The target is an ATP-binding cassette domain-containing protein from Acinetobacter, possibly a single domain of it: MTQEQQPSIQLHQLTKQFTDQVIFQQINYTWQGTGIFVSSGANGAGKSTLLQMIVGMESLTSGQIYINGHALRQELVAQQLAFVPDIMVAYRFITGREFLAFIASLRQIPMIKALELVDLFAIQTFLDIRFDAMSFGTAKKIMLISAFMSNISILIFDEPTHGLDYKSLQVFQQLLSQAAQNKLILMTCHDLHLQQQLQMKHVDLQDLIGEAA

The starting binder was a nanobody (VHH): QVQLVESGGGSVQAGGSLRLSCAASGKTSSIQETGWFRQAPGKEREGVAALIHVRDFKYYADSVKGRFTVSLDNAKNTVYLQMNSLKPEDTALYYCAATLILDLFTDMEKKMAYWGQGTQVTVSA

The two are predicted to dock like this:
């Protein structure tokens, strides 16, 4: 069995409805292979919802999601995907160091991998600050570090550049480009210049909605 | 399908100790995180402590750090909250809650899918 072990995200007959508004209706689509895929559309409607369904944080109305060919399983999501949300609301009581150490332990990777990225983002002095005392940008960088340090083949980013200063954006671009060589990266991003610079592969949500019709 | 039952509440004088228990039944091997919450009269419910079952990672609110300890007994499917050096401000209805998803980025309370009924803790001055 020499089946290629390329990462994939498959939506099968995916339907999502809130109260009386259908956001997605019987969508079929597959992201396959390594690279940077951006989910785009005129409005923000549905982009974050789609990512949250893929990572198991938002329920489906009907259909199925497959990660690397396997049905999405709530108990395995953190082992199947590395996710960075746009807005930090989690773990207000712990420090960035404690969070990175936990992720390193969870994924059985050496803490030095996290610390190397901390150095690259130049946030060593903020590691022992609790998340509830961090700036939005510092918290974003720590979450990005947790994803890039990981040995996970699929990275999911919701507006990962939101809150990054110019210098941190350059670090992010470098890490993203390197990760794309061997990972499937699905993200939302409004920075059109960045999308062109990194030759991101576009999936317009409006096209997905039209396919279902 | 997880059910949670709290026990161990009661009345104690300031400086005393109590141990709360959160006994889980059903698909207990699927639980990824258990949290303890409390609601004092006239206040909003707040997170107190939590335990992520894989890797036994524990975290605490500042108000209880150093005084409260959360632990898991896998054989009994029970999570404990050991509360030492109790203060009148700790008086509240204490809840345990659990989630089957290892969710690293959602608010502590919002990610919880299953809730117990609560157990009262009253600390006298």
């Amino acid at each position: 069995m020499t089946q290629e072990q390329q990462p994939s995200i498959q939506l099968h007959q995916l339907t999502k409805q809130f109260t009386d508004q259908v956001i997605f209706q019987q969508i079929n689509y597959t992201w396959q292979g390594t690279g940077i895929f951006v989910s785009s559309g005129a409005n923000g409607a549905g982009k974050s919802t789609l990512l949250q369904m893929i990572v198991g944080m938002e329920s489906l109305t009907s259909g199925q999601i497959y990660i690397n060919g396997h049905a999405l399983r709530q108990e395995l999501v953190a082992q199947q995907l590395a996710f960075v949300p746009d807005i930090m609301v989690a773990y207000r009581f712990i420090t960035g160091r404690e969070f990175l150490a936990f992720i390193a332990s969870l994924r059985q990777i050496p803490m030095i991998k996290a610390l190397e990225l901390v150095d690259l983002f130049a946030i060593q002095t903020f590691l022992d600050i609790r998340f509830d005392a961090m700036s939005f940008g510092t918290a974003k960088k720590i979450m990005l570090i947790s994803a890039f340090m990981s040995n996970i083949s699929i990275l999911i980013f919701d507006e990962p550049t939101h809150g990054l200063d110019y210098k941190s954006l350059q670090v992010f671009q470098q890490l993203l480009s390197q990760a794309a060589q061997n990972k499937l990266i699905l993200m939302t991003c409004h920075d059109l210049h960045l999308q062109q610079q990194l030759q991101m592969k576009h999936v317009d949500l409006q096209d997905l909605i039209g396919e279902a019709a | 399908q997880v059910q949670l039952v709290e026990s161990g509440g009661g009345s104690v004088q300031a400086g005393g100790s109590l141990r709360l228990s959160c006994a889980a039944s059903g698909k207990t091997s699927s639980i990824q995180e258990t949290g303890w919450f409390r609601q004092a009269p006239g206040k909003e419910r707040e997170g107190v402590a939590a335990l992520i079952h894989v890797r036994d990672f524990k975290y605490y609110a500042d108000s209880v750090k150093g005084r409260f300890t959360v632990s898991l007994d896998n054989a009994k499917n029970t999570v404990y909250l050991q509360m030492n050096s109790l203060k009148p401000e700790d008086t509240a209805l204490y809840y345990c809650a659990a989630t089957l998803i290892l969710d690293l980025f959602t608010d502590m309370e919002k990610k919880m899918a299953y809730w117990g009924q609560g157990t009262q803790v009253t600390v006298s001055a």

The site was a largely hydrophobic patch of the target, with helical Phe99, Phe102 and Leu106 beside a loop bearing Tyr91, Phe93 and Ile94. The nanobody engaged it mainly through CDR2 and CDR3. Numbering is sequential along each chain and follows no antibody scheme. All structures and binding effects here were computed, not measured.

## Trial 1: Position 59

Mutating tyrosine 59 to methionine in CDR2 strengthened predicted binding. Met59 kept the contacts with target Tyr91, Phe93 and Ile94 and also reached Phe102, perhaps because a flexible chain fitted better among the rings. Binder Glu33 gained a hydrogen bond to target Tyr91, while binder Ile52 and Leu104 lost contact with that ring. This became the parent sequence, the basis for further mutations.

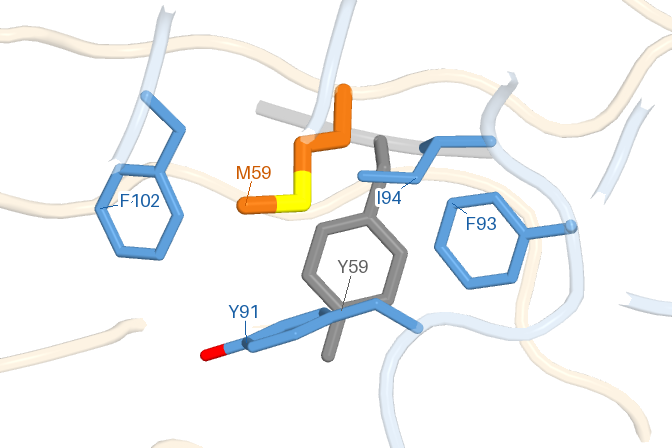
Tyrosine 59 (gray) to methionine (orange), with target Tyr91, Phe93, Ile94 and Phe102 (blue). Each close-up shows one of several predicted models, with close polar atoms joined by dashes; the discussion ignores those that don't recur across predictions.

## Trial 2: Position 111

Changing lysine 111 to arginine in CDR3 left predicted binding about the same, and the parent sequence stood. The side chain traded a hydrogen bond to target Tyr91 for one to the Ala90 backbone. Binder Glu33 let go of target Tyr91 as binder Leu104 regained it, so gains and losses may have cancelled.

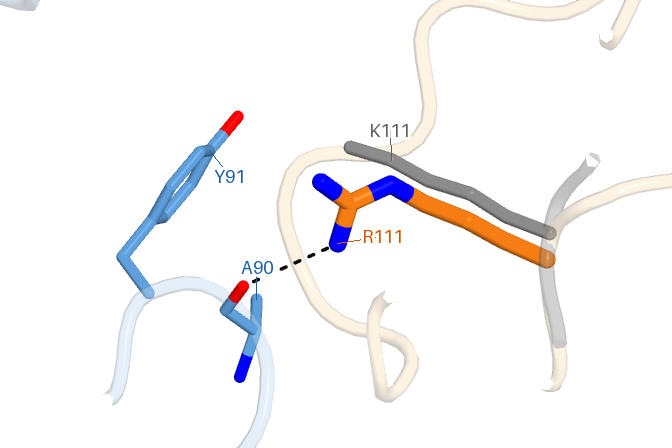
Lysine 111 to arginine, with target Ala90 and Tyr91.

## Trial 3: Position 52

Isoleucine 52 to leucine, in CDR2, underperformed in silico and was dropped. Both isomers touched target Phe102, but binder Met59 lost target Phe93 and Phe102. Moving the branch point probably disturbed the neighbouring packing.

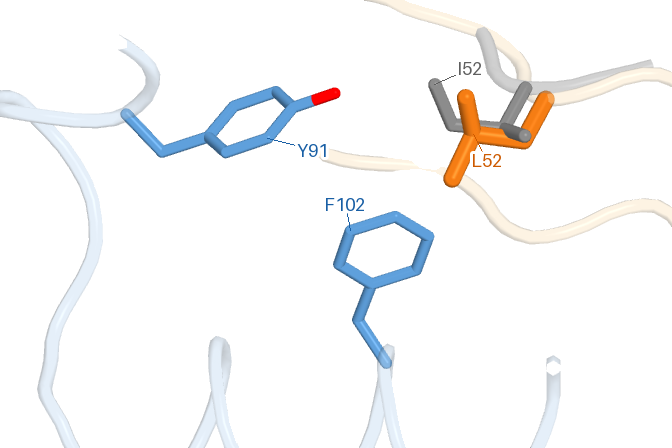
Isoleucine 52 to leucine, with target Tyr91 and Phe102.

## Trial 4: Position 101

In CDR3, isoleucine 101 to tyrosine made little predicted difference and was not kept. The ring retained target Gln74 and added Glu75, polar residues that may offer little reward for extra bulk.

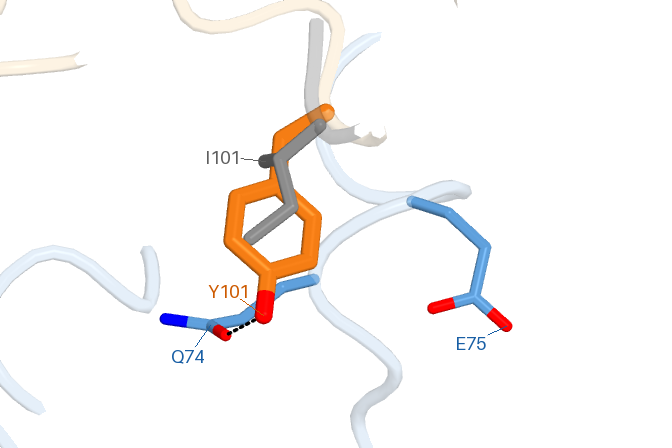
Isoleucine 101 to tyrosine, with target Gln74 and Glu75.

## Trial 5: Position 55

Arginine 55 to threonine in CDR2 roughly matched the parent sequence in silico and was set aside. Hydrogen bonds to the target's Gln108 and Ser105 backbone gave way to contact with Leu106. Either those bonds contributed little or the new packing compensated.

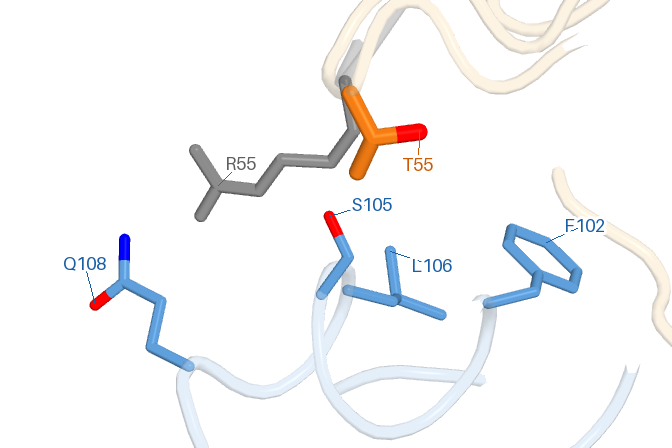
Arginine 55 to threonine, with target Ser105, Leu106 and Gln108.

## Trial 6: Position 107

A large predicted loss followed the CDR3 mutation of aspartate 107 to tyrosine, so aspartate stayed. It had only grazed target Val89 and Ala90, whereas tyrosine rested against Ala90, which does not explain the loss. Charge may have mattered, since Asp107 had formed a salt bridge with target Arg92 in the starting model.

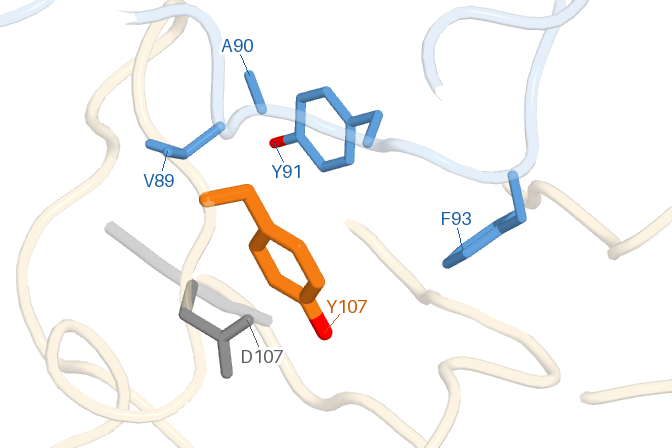
Aspartate 107 to tyrosine, with target Val89, Ala90, Tyr91 and Phe93.

## Trial 7: Positions 102 and 104

Together, leucine 102 to isoleucine and leucine 104 to phenylalanine were predicted to impair binding, and both CDR3 leucines remained. Residue 102 still touched target Leu106. Phe104 gave up target Ala78 and added Tyr91, Phe99 and Ile103, while binder Met59 lost target Phe102. Crowding is plausible, but neither mutation was tested alone.

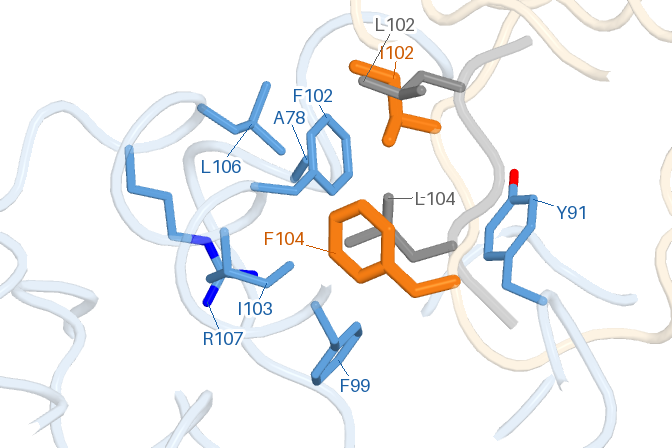
Leucine 102 to isoleucine and leucine 104 to phenylalanine, with target Ala78, Tyr91, Phe102 and Leu106.

## Trial 8: Position 105

With phenylalanine 105 changed to glycine in CDR3, the modelled interface improved, giving a new parent sequence. The ring had lain against target Met57, Phe83, Pro85 and Phe99, whereas glycine only skimmed that area. Binder Leu102 regained target Ala78. The contacts hardly account for the gain, though less bulk or a freer backbone may have let the loop settle.

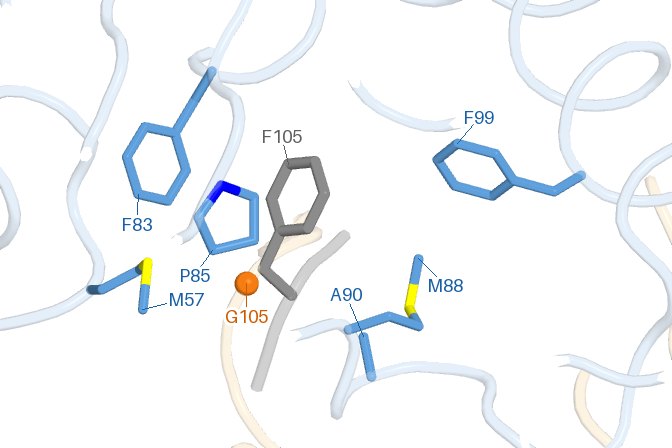
Phenylalanine 105 to glycine, with target Met57, Phe83, Pro85 and Phe99.

## Trial 9: Position 101

Predicted binding was essentially unchanged by isoleucine 101 to valine, and the parent sequence stood. Both residues met target Gln74, suggesting that isoleucine's extra carbon did little.

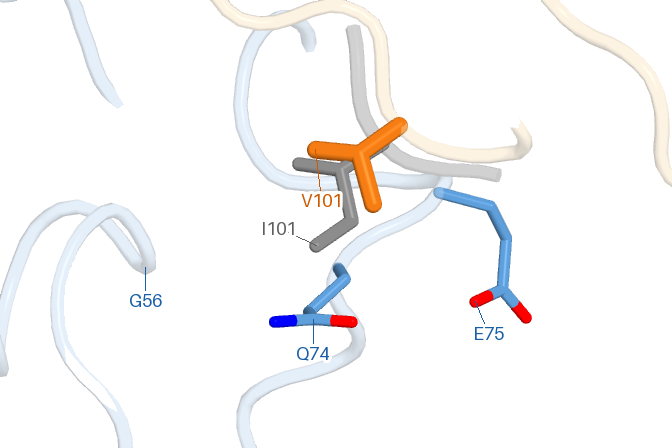
Isoleucine 101 to valine, with target Gly56, Gln74 and Glu75.

## Trial 10: Positions 55 and 101

Combining arginine 55 to lysine with isoleucine 101 to tyrosine made predicted binding much weaker, and the pair was discarded. Lys55 touched target Ser105 but lacked arginine's hydrogen bonds, while Tyr101 again reached target Gln74 and Glu75. Blaming the missing bonds is tempting, yet threonine had shed them harmlessly. Tyr101 had also been neutral, but both tests preceded Gly105, so the cause remained unresolved.

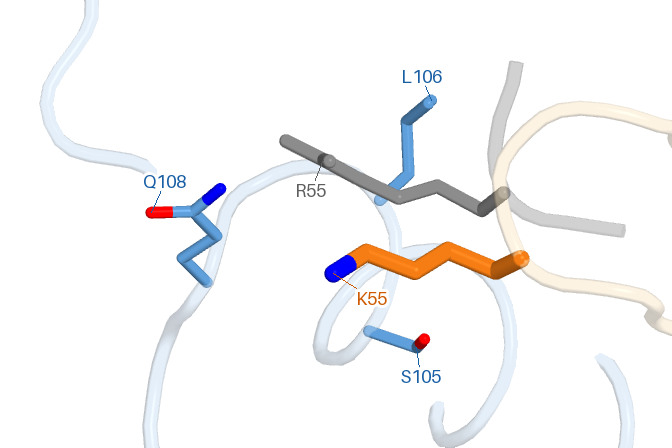
Arginine 55 to lysine, with target Ser105, Leu106 and Gln108.

## Trial 11: Position 57

The modelled interface deteriorated with phenylalanine 57 to asparagine in CDR2, so phenylalanine stayed. Its ring had covered target Ala101, Phe102 and Ser105, whereas asparagine reached only Phe102. Binder Arg55 also lost its hold on target Ser105. A small amide was probably a poor cover for this helix face.

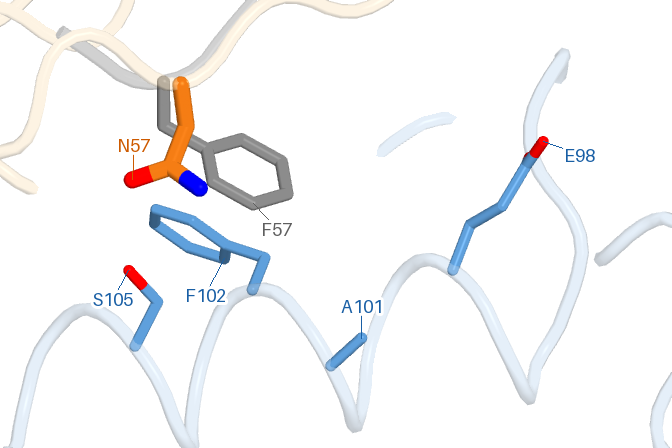
Phenylalanine 57 to asparagine, with target Ala101, Phe102 and Ser105.

## Trial 12: Position 103

Aspartate 103 to serine in CDR3 brought a large predicted loss and was rejected. Either residue touched target Met57, but binder Met59 and Leu104 both lost target Phe102, the leucine shifting toward target Pro85, Tyr91 and Phe99. Aspartate may therefore have helped to position the loop.

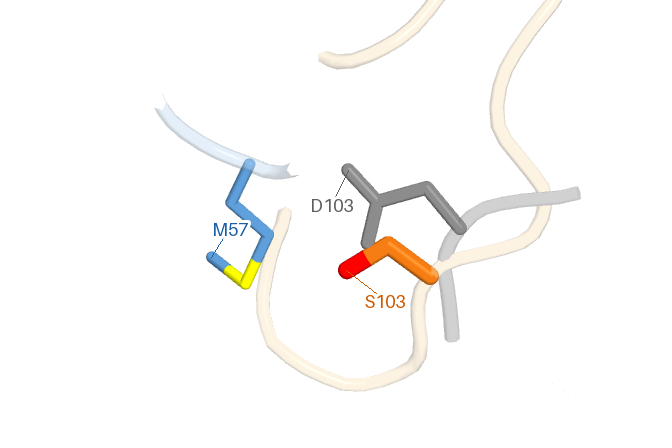
Aspartate 103 to serine, with target Met57.

## Trial 13: Positions 101 and 111

Isoleucine 101 to valine, paired with lysine 111 to arginine, outperformed the parent sequence in silico and replaced it. Val101 reached target Gly56 and Met57 as well as Gln74. Arg111 kept the hydrogen bond to target Tyr91 and lay against Met57 and Tyr91, packing that suits a flat guanidinium group. Each mutation had been neutral alone, so they may have cooperated, although arginine was never tested singly alongside Gly105.

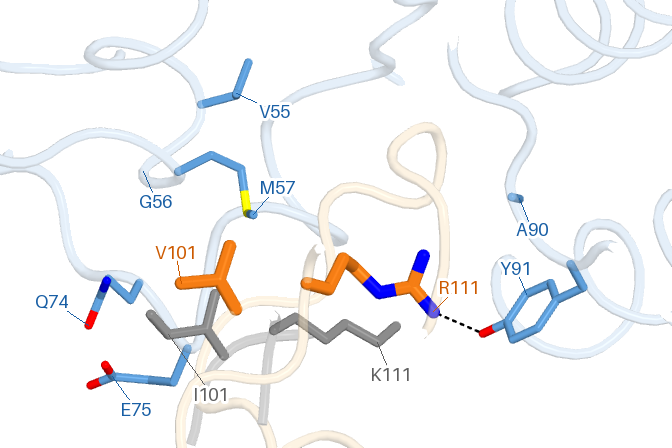
Isoleucine 101 to valine and lysine 111 to arginine, with target Gly56, Met57, Gln74 and Tyr91.

## Trial 14: Positions 33 and 106

Glutamate 33 to valine in CDR1, with threonine 106 to valine in CDR3, was predicted to impair binding severely, and neither was kept. Val33 made no stable contact, forfeiting the hydrogen bond and packing with target Tyr91. Val106 settled on target Met57, which threonine had only brushed, while binder Val101 lost target Gly56 and Met57. Either mutation could have been responsible.

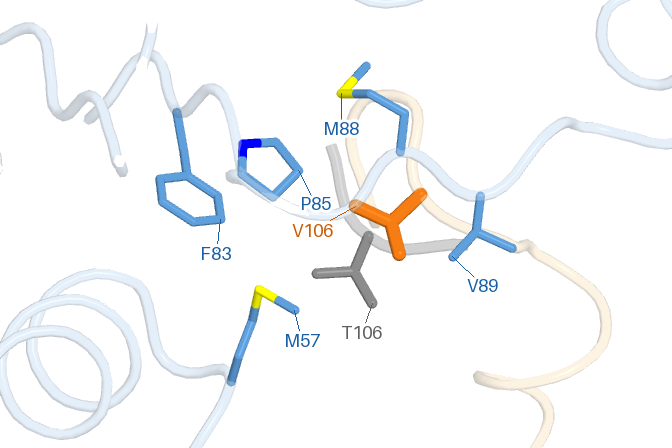
Threonine 106 to valine, with target Met57, Phe83 and Pro85.

## Trial 15: Positions 59 and 111

Reverting methionine 59 to tyrosine and arginine 111 to lysine left predicted binding far weaker, so the parent sequence held. Tyr59 did not reach target Phe102, and Lys111 kept its hydrogen bond to target Tyr91 without the packing against Met57 and Tyr91. This agreed with the earlier gains, without separating the two contributions.

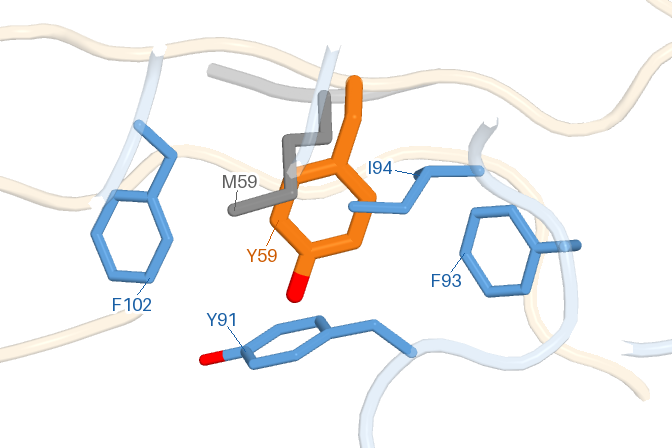
Methionine 59 to tyrosine, with target Tyr91, Phe93, Ile94 and Phe102.

## Trial 16: Position 111

Arginine 111 to isoleucine underperformed badly in silico and was not adopted. Isoleucine could not be placed reliably, so its contacts are unknown. A short, nonpolar side chain cannot reproduce arginine's hydrogen bond to target Tyr91, which may explain part of the loss.

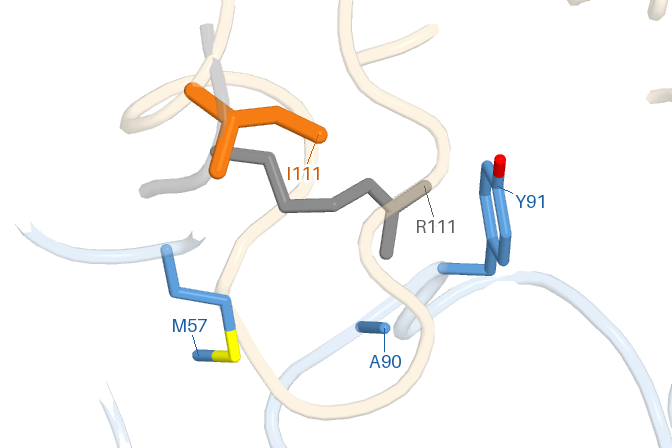
Arginine 111 to isoleucine, with target Met57, Ala90 and Tyr91.

## The resulting design

The best design came from trial 13: QVQLVESGGGSVQAGGSLRLSCAASGKTSSIQETGWFRQAPGKEREGVAALIHVRDFKMYADSVKGRFTVSLDNAKNTVYLQMNSLKPEDTALYYCAATLVLDLGTDMEKRMAYWGQGTQVTVSA

It carried Met59, Val101, Gly105 and Arg111. Its interface was modelled with confidence, and its predicted binding was far stronger than that of the starting nanobody.

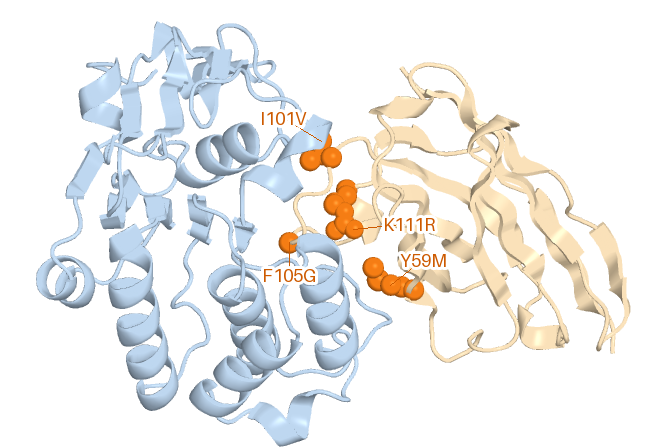
The final complex, with the target pale blue, the binder pale orange and the mutated side chains as orange spheres.

## What this target wants

The predictions favored well-fitted hydrophobic cover around target Phe102, supplied by binder Ile52, Phe57, Met59 and Leu104. At target Tyr91, the preferred design combined hydrogen bonding with packing through binder Glu33 and Arg111, although Glu33 was never changed alone. In CDR3, the models favored glycine at 105, valine at 101 when paired with Arg111, and aspartates at 103 and 107, the latter forming a salt bridge with target Arg92 in the final complex.

The predictions argued against leucine at binder position 52, a small amide at 57, serine at 103, tyrosine at 107 and isoleucine at 111. Positions 55 and 101 tolerated the single changes tried, but not lysine and tyrosine together. Extra bulk in CDR3 was no reliable route to stronger predicted binding, even when it added contacts.